Nanobody substitutions against ribosomal protein S12

The starting design is a 113-residue nanobody (VHH) that sits against a helical face of its target, the 40S ribosomal protein S12 from Synchytrium. Every structure and binding effect here is computed, and none has been measured.

Starting design: DVQLQASGGGSVQAGGSLRLSCVASQNIFSGNIMGWYRQVPGSQRERVALILSSVATYAGSVEGRFTISRDNAKNSIYLQMNNLKPEDSAVYYCRADGDRPYWGQGTQVTVSS

Target: MADEHEEVGEDVVEVAADAPAGPMSVEDALQEVLKKALVHDGLARGLRECVKALDRRQAHLCVLIETCTEKEYVKLVEALCKEHNINLIKYSDAKKLGEWVGLCKIDKEGNARKVVGCSCVVVKDFGEESEAKNILLDYVSNK

Numbering is sequential along each chain, with no antibody scheme, and residues belong to the binder unless marked as the target's. CDR2 lies across target V51, D55, E72, Y73, K75 and L76, while I33 in CDR1 rests on target V51. In the framework, R47 forms salt bridges with target E70 and E72, and E63 with target K75. CDR3 approaches target R48 and Y73.

1. What do T57I and D97R do? T57 in CDR2 hydrogen bonds to the backbone of target E72 and touches target K75 and L76; D97 in CDR3 hydrogen bonds to target Y73. Prediction: The variant scores far below the starting design, which remains the current lead. It has no reliable placement on the target, so contacts cannot show which substitution is responsible.

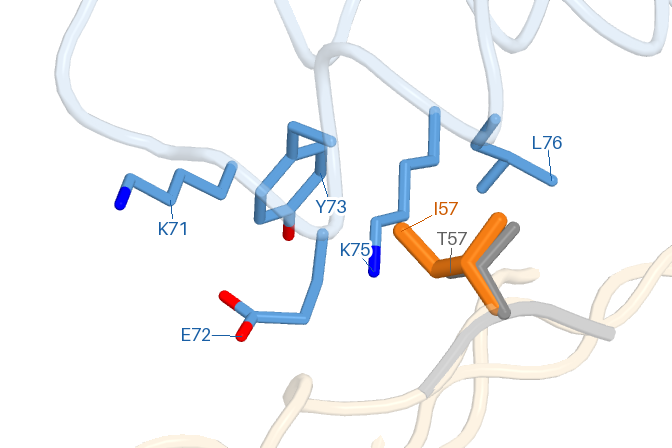
T57I, overlaid on the starting pose near target E72, K75 and L76, with the old side chain gray, the new orange and target residues blue. Dashes in these pictures mark polar contacts in a single prediction; the text follows the consensus of the predictions, so the two can differ.

2. What about L52T and S54G in CDR2? L52 rests against target V51 and D55, while S54 grazes target E83. Prediction: Predicted binding is stronger, and this becomes the current lead. T52 hydrogen bonds to target D55 and touches target L76; G54 has no lasting contact. The S53 backbone gains a bond to target D55, and the G31 backbone and N32 gain bonds to target R56. Threonine's hydroxyl plausibly suits the acidic neighbour, though neither substitution is tested alone.

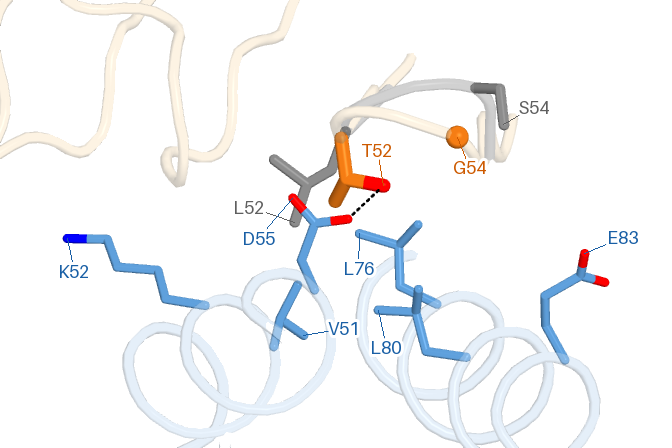
L52T and S54G beside target V51, D55, L76 and E83.

3. How do G54S and R95Q fare? G54 has no steady partner, and R95 in CDR3 lies near the similarly charged target R48. Prediction: The variant is predicted to bind more tightly, and both substitutions carry forward. The restored S54 hydrogen bonds to target E83, while Q95 makes no persistent contact. I33 reaches target Y73, and D97 trades its bond to that tyrosine for a salt bridge with target K52. Reduced repulsion and the new contacts may both contribute.

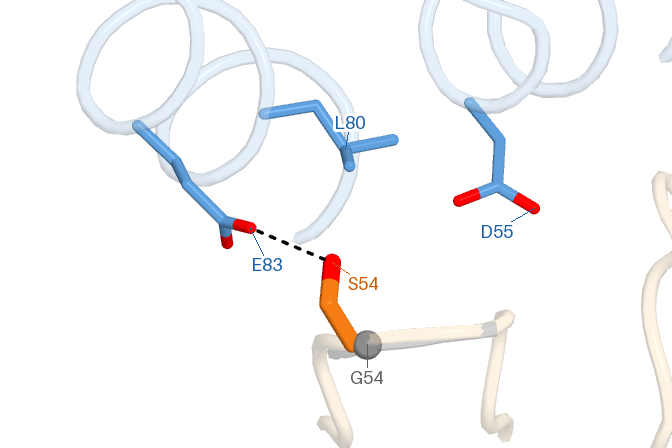
G54S with target D55, L80 and E83.

4. What follows from G31P and L50F? The G31 backbone in CDR1 bonds to target R56, and L50 in CDR2 nestles against target E72, Y73 and L76. Prediction: Predicted binding is much weaker, so neither is kept. P31 touches target R56 without the bond, and F50 keeps leucine's partners. S54 gains bonds to target D55 and H84, but I33 loses target R48 and Y73, and R47 its salt bridge with target E72. The bulky ring or rigid proline may displace neighbours.

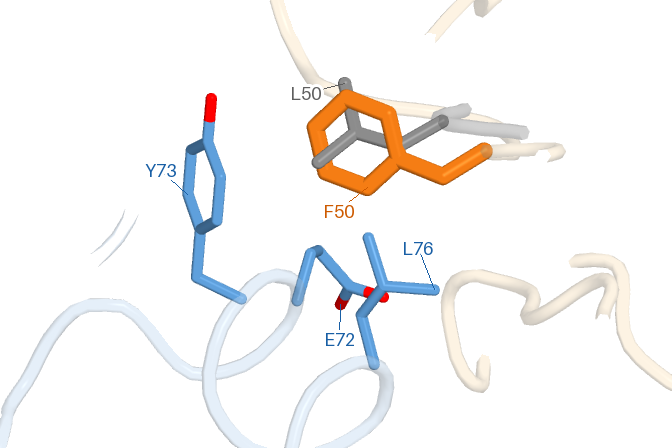
L50F against target E72, Y73 and L76.

5. Do T57S and P101T change anything? T57 bonds to the backbone of target E72, and P101 in CDR3 only brushes target R48. Prediction: The variant scores about level with the current lead, which stays. S57 preserves the bond and T101 adds one to target R48, but N32 loses its bond to target R56, and I33 and V55 lose some packing. Gains and losses may cancel.

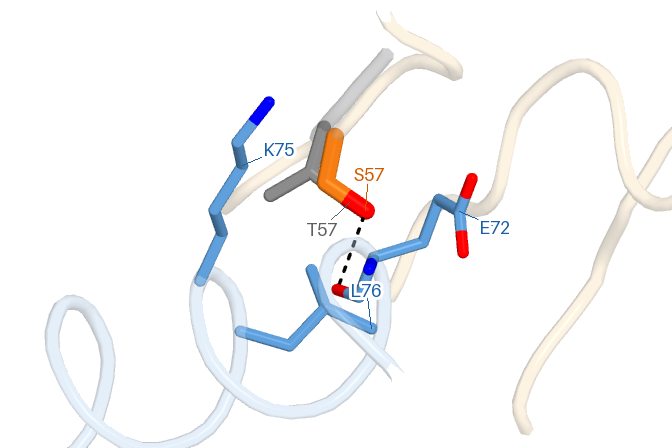
T57S near target E72, K75 and L76.

6. What happens with D97Y and G98D in CDR3? D97 forms salt bridges with target R48 and K52, and both binder residues bond to that lysine through their backbones. Prediction: The pair is predicted to destabilize the complex greatly and is dropped. Y97 merely rests against the two basic residues. D98 adds a salt bridge with target K52, but G31 and N32 lose their bonds to target R56. An acid at 98 apparently cannot replace one at 97.

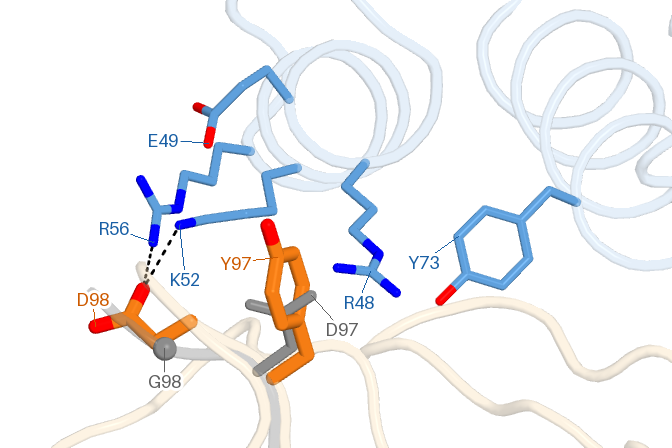
D97Y and G98D with target R48, K52 and R56.

7. How does the complex respond to G31S and S53K? G31 bonds to target R56, and S53 in CDR2 holds target D55 through both backbone and side chain. Prediction: The variant scores far below the current lead and is set aside. S31 only skims target K52 and R56. K53 keeps the backbone bond but forms no salt bridge with target D55. N32 loses its bond to target R56 and D97 its bridge to target K52, suggesting a disturbance across the loops.

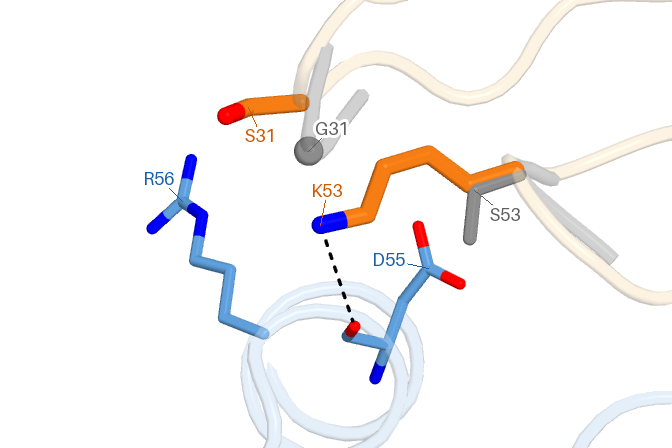
S53K and G31S beside target D55 and R56.

8. What comes of L50V and G98N? L50 touches target E72, Y73 and L76; the G98 backbone bonds to target K52. Prediction: This design is predicted to bind much more weakly, so the current lead holds. V50 no longer reaches target E72. N98 retains its backbone bond, but D97 loses its own to target K52, and N32 its bond to target R56. Valine may be too short, or the CDR3 turn may need glycine.

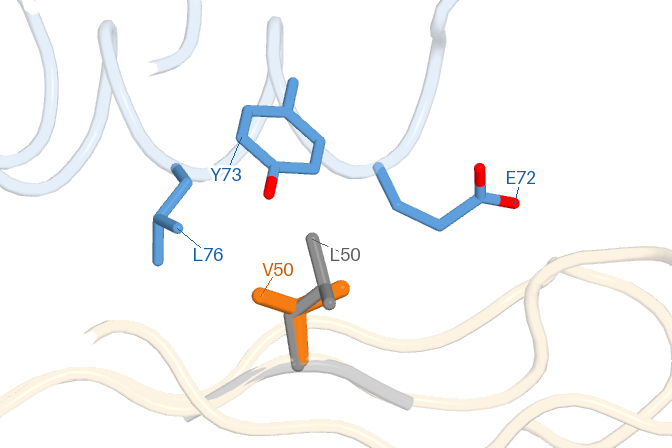
L50V with target E72, Y73 and L76.

9. What is the effect of V55G and T57V in CDR2? V55 covers target L76, A79 and L80, while T57 bonds to the backbone of target E72. Prediction: Predicted binding is far weaker, and both are discarded. G55 hardly meets target L76, and V57 packs without the hydrogen bond. S54 switches its bonding from target E83 to target D55 and H84. Uncovering the hydrophobic patch is a likely cost.

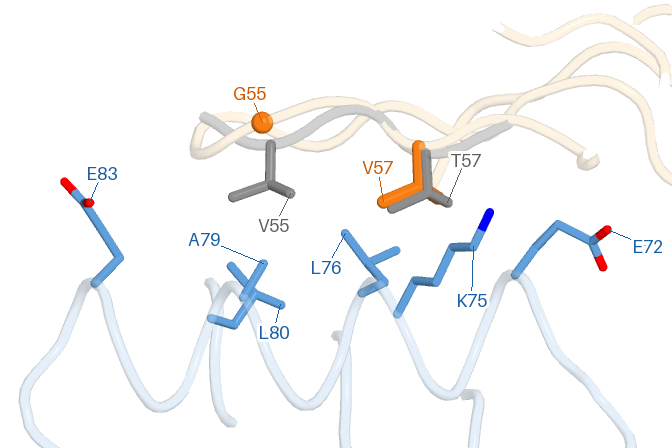
T57V and V55G along target E72, L76, A79 and L80.

10. How does T57I do alongside Y58L in CDR2? T57 bonds to target E72 and touches target K75 and L76; the Y58 backbone bonds to target K75. Prediction: The pair is predicted to stabilize the complex, and the variant becomes the current lead. I57 lies against target E72, K75 and L76, and L58 keeps the backbone bond. S54 exchanges target E83 for target D55 and H84, while N32 loses its bond to target R56 and V55 leaves target L76. More nonpolar surface at 57 may outweigh the lost bonds, which casts suspicion on D97R in trial 1.

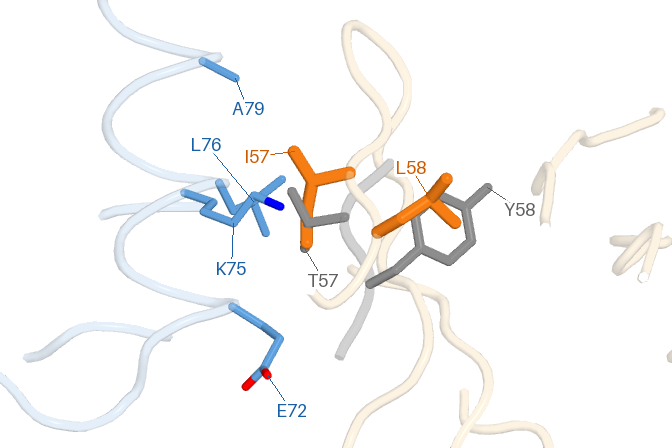
T57I and Y58L near target E72, K75 and L76.

11. What about T52N with I57L? T52 hydrogen bonds to target D55, and I57 rests on target E72, K75 and L76. Prediction: The variant scores far below the current lead and is not kept. No dependable binding arrangement emerges, so contacts offer no explanation. Both substitutions remove a branch next to the backbone, and that shape may matter.

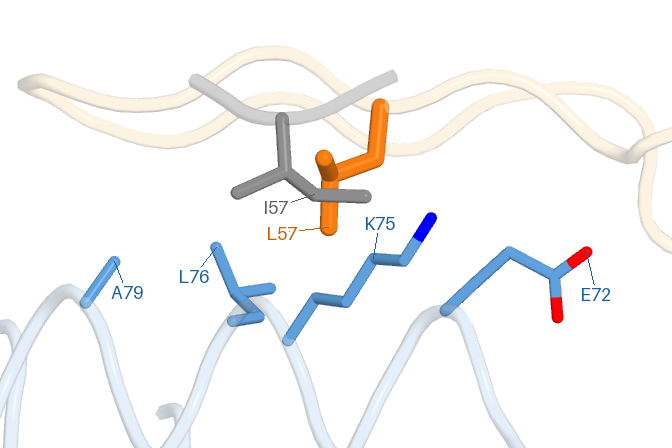
I57L with target E72, K75, L76 and A79.

12. What do S53D and D97R do together? S53 bonds to target D55, and D97 forms a salt bridge with target R48. Prediction: Predicted binding is much weaker, leaving the current lead in place. The nanobody sits differently: R97 pairs with target E83, and D53 makes a backbone bond to target E72 while lying near its negative charge. Repulsion from target R48 and K52 may drive the arginine away.

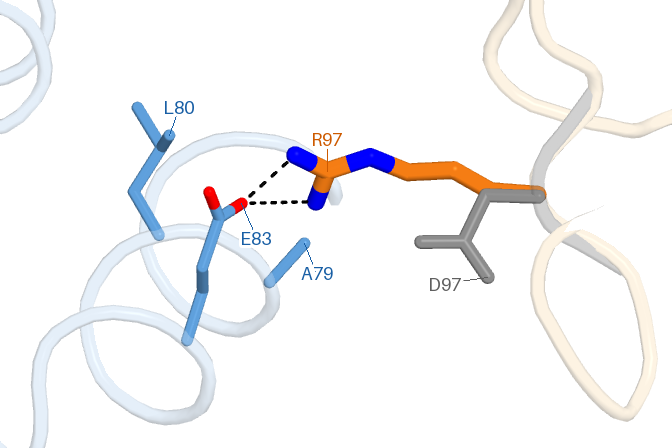
D97R in superimposed binders, with target A79, L80 and E83.

13. How do T52L and S53N fare? T52 and S53 both hydrogen bond to target D55. Prediction: The variant is predicted to bind far more weakly and is dropped. L52 touches target D55 without bonding, and N53 bonds to it only by its side chain. G31 loses its bond to target R56, and I33 and L50 lose some packing. Together with trial 2, this suggests that threonine at 52 helps organize the surrounding contacts.

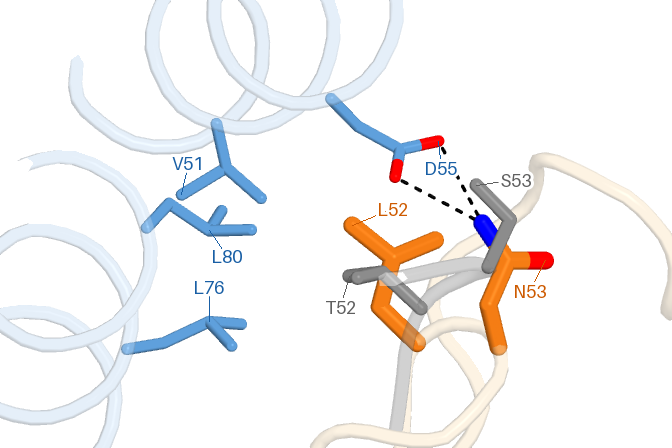
T52L and S53N beside target V51, D55 and L76.

14. What if S53D comes with V55I? S53 bonds to target D55, and V55 touches target A79, L80 and E83. Prediction: Predicted binding is essentially unchanged, and the current lead stays. D53 keeps the backbone bond despite the like charge of target D55, and I55 still covers target A79 and L80. Unless isoleucine masks a cost, the serine hydroxyl seems dispensable, making D97R the likelier problem in trial 12.

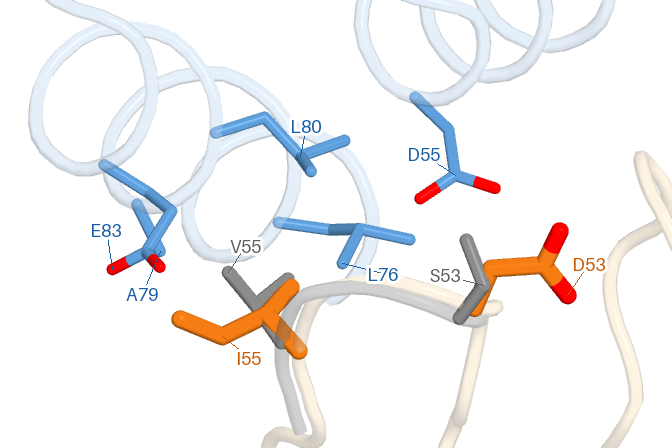
V55I and S53D with target D55, A79 and L80.

15. What results from L50I and S54L? L50 sits against target E72, Y73 and L76, while S54 bonds to target D55 and H84. Prediction: These substitutions are predicted to destabilize the complex sharply, and neither carries forward. I50 keeps the same partners, but L54 simply leans on target H84. L58 and E63 also lose their polar links to target K75. The missing polar interactions probably outweigh the packing gained by V55 and D97.

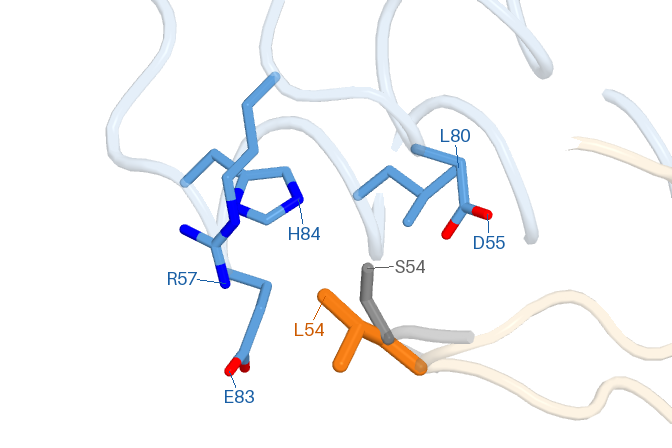
S54L near target D55, E83 and H84.

16. Do A59L and D97S make a difference? A59 in CDR2 touches target E72, and D97 pairs with target R48. Prediction: The variant scores below the current lead and is set aside. L59 only grazes target E72 and K75. S97 still touches target R48 and keeps its backbone bond to target K52, but the salt bridge is gone, which may account for part of the decline.

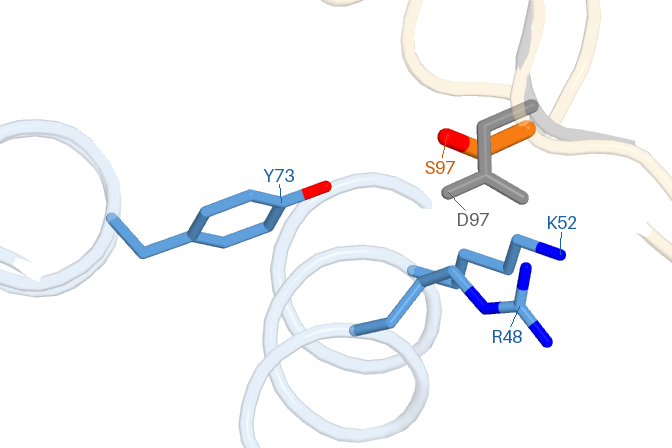
D97S with target R48, K52 and Y73.

17. What happens when S54G accompanies D97R? S54 bonds to target D55 and H84, and D97 engages target R48 and K52. Prediction: Predicted binding is far weaker, so the current lead stands. The binder's position is too uncertain to assign contacts. Since G54 appears in an earlier lead, charge reversal at 97 is the stronger suspect.

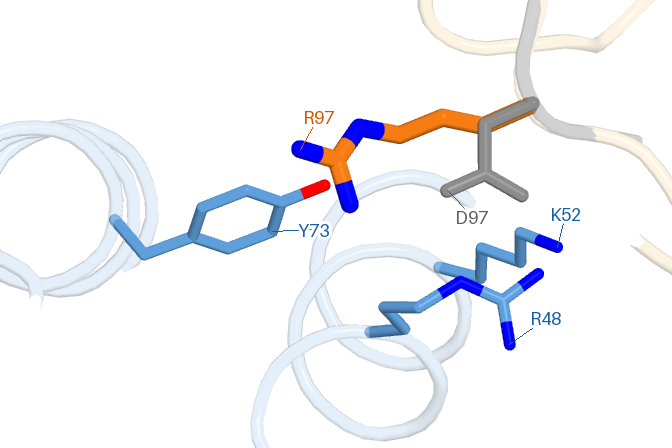
D97R, overlaid on the earlier pose near target R48, K52 and Y73.

The best design overall comes from trial 10. It carries L52T, T57I, Y58L and R95Q, scores far above the start and has a confidently predicted interface.

Final design: DVQLQASGGGSVQAGGSLRLSCVASQNIFSGNIMGWYRQVPGSQRERVALITSSVAILAGSVEGRFTISRDNAKNSIYLQMNNLKPEDSAVYYCQADGDRPYWGQGTQVTVSS

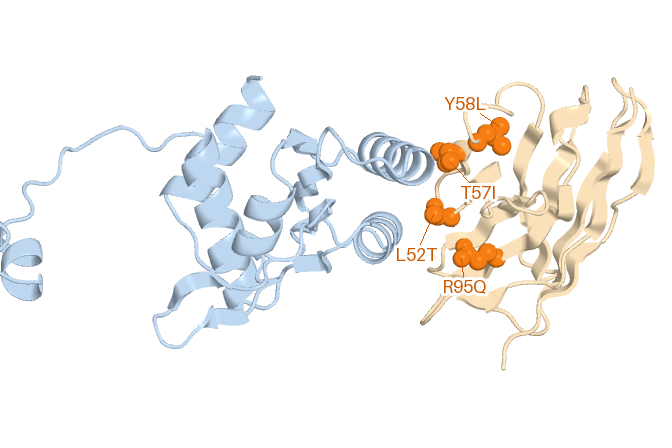
The final complex, with the target pale blue, the binder pale orange and side chains that differ from the start as orange spheres.

What does this target want from a binder? Because substitutions come in pairs, preferences at single positions are inferences. The predictions favor a CDR2 with small polar residues, particularly T52 and S54, around target D55 and H84, and aliphatic residues along the target helix from E72 to L80: leucine at 50, valine or isoleucine at 55, and isoleucine at 57 together with leucine at 58. Around this core they favor complementary charges, with R47 facing target E70 and E72, E63 facing target K75, D97 facing target R48, and a neutral residue at 95. Glycines at 31 and 98 supply backbone bonds to target R56 and K52.

The predictions argue against replacing D97, especially with arginine, stripping the side chain from 55, reshaping L50, or putting leucine at 52 or 54. Every variant that replaces G31 or G98 also scores far lower, so both are best kept.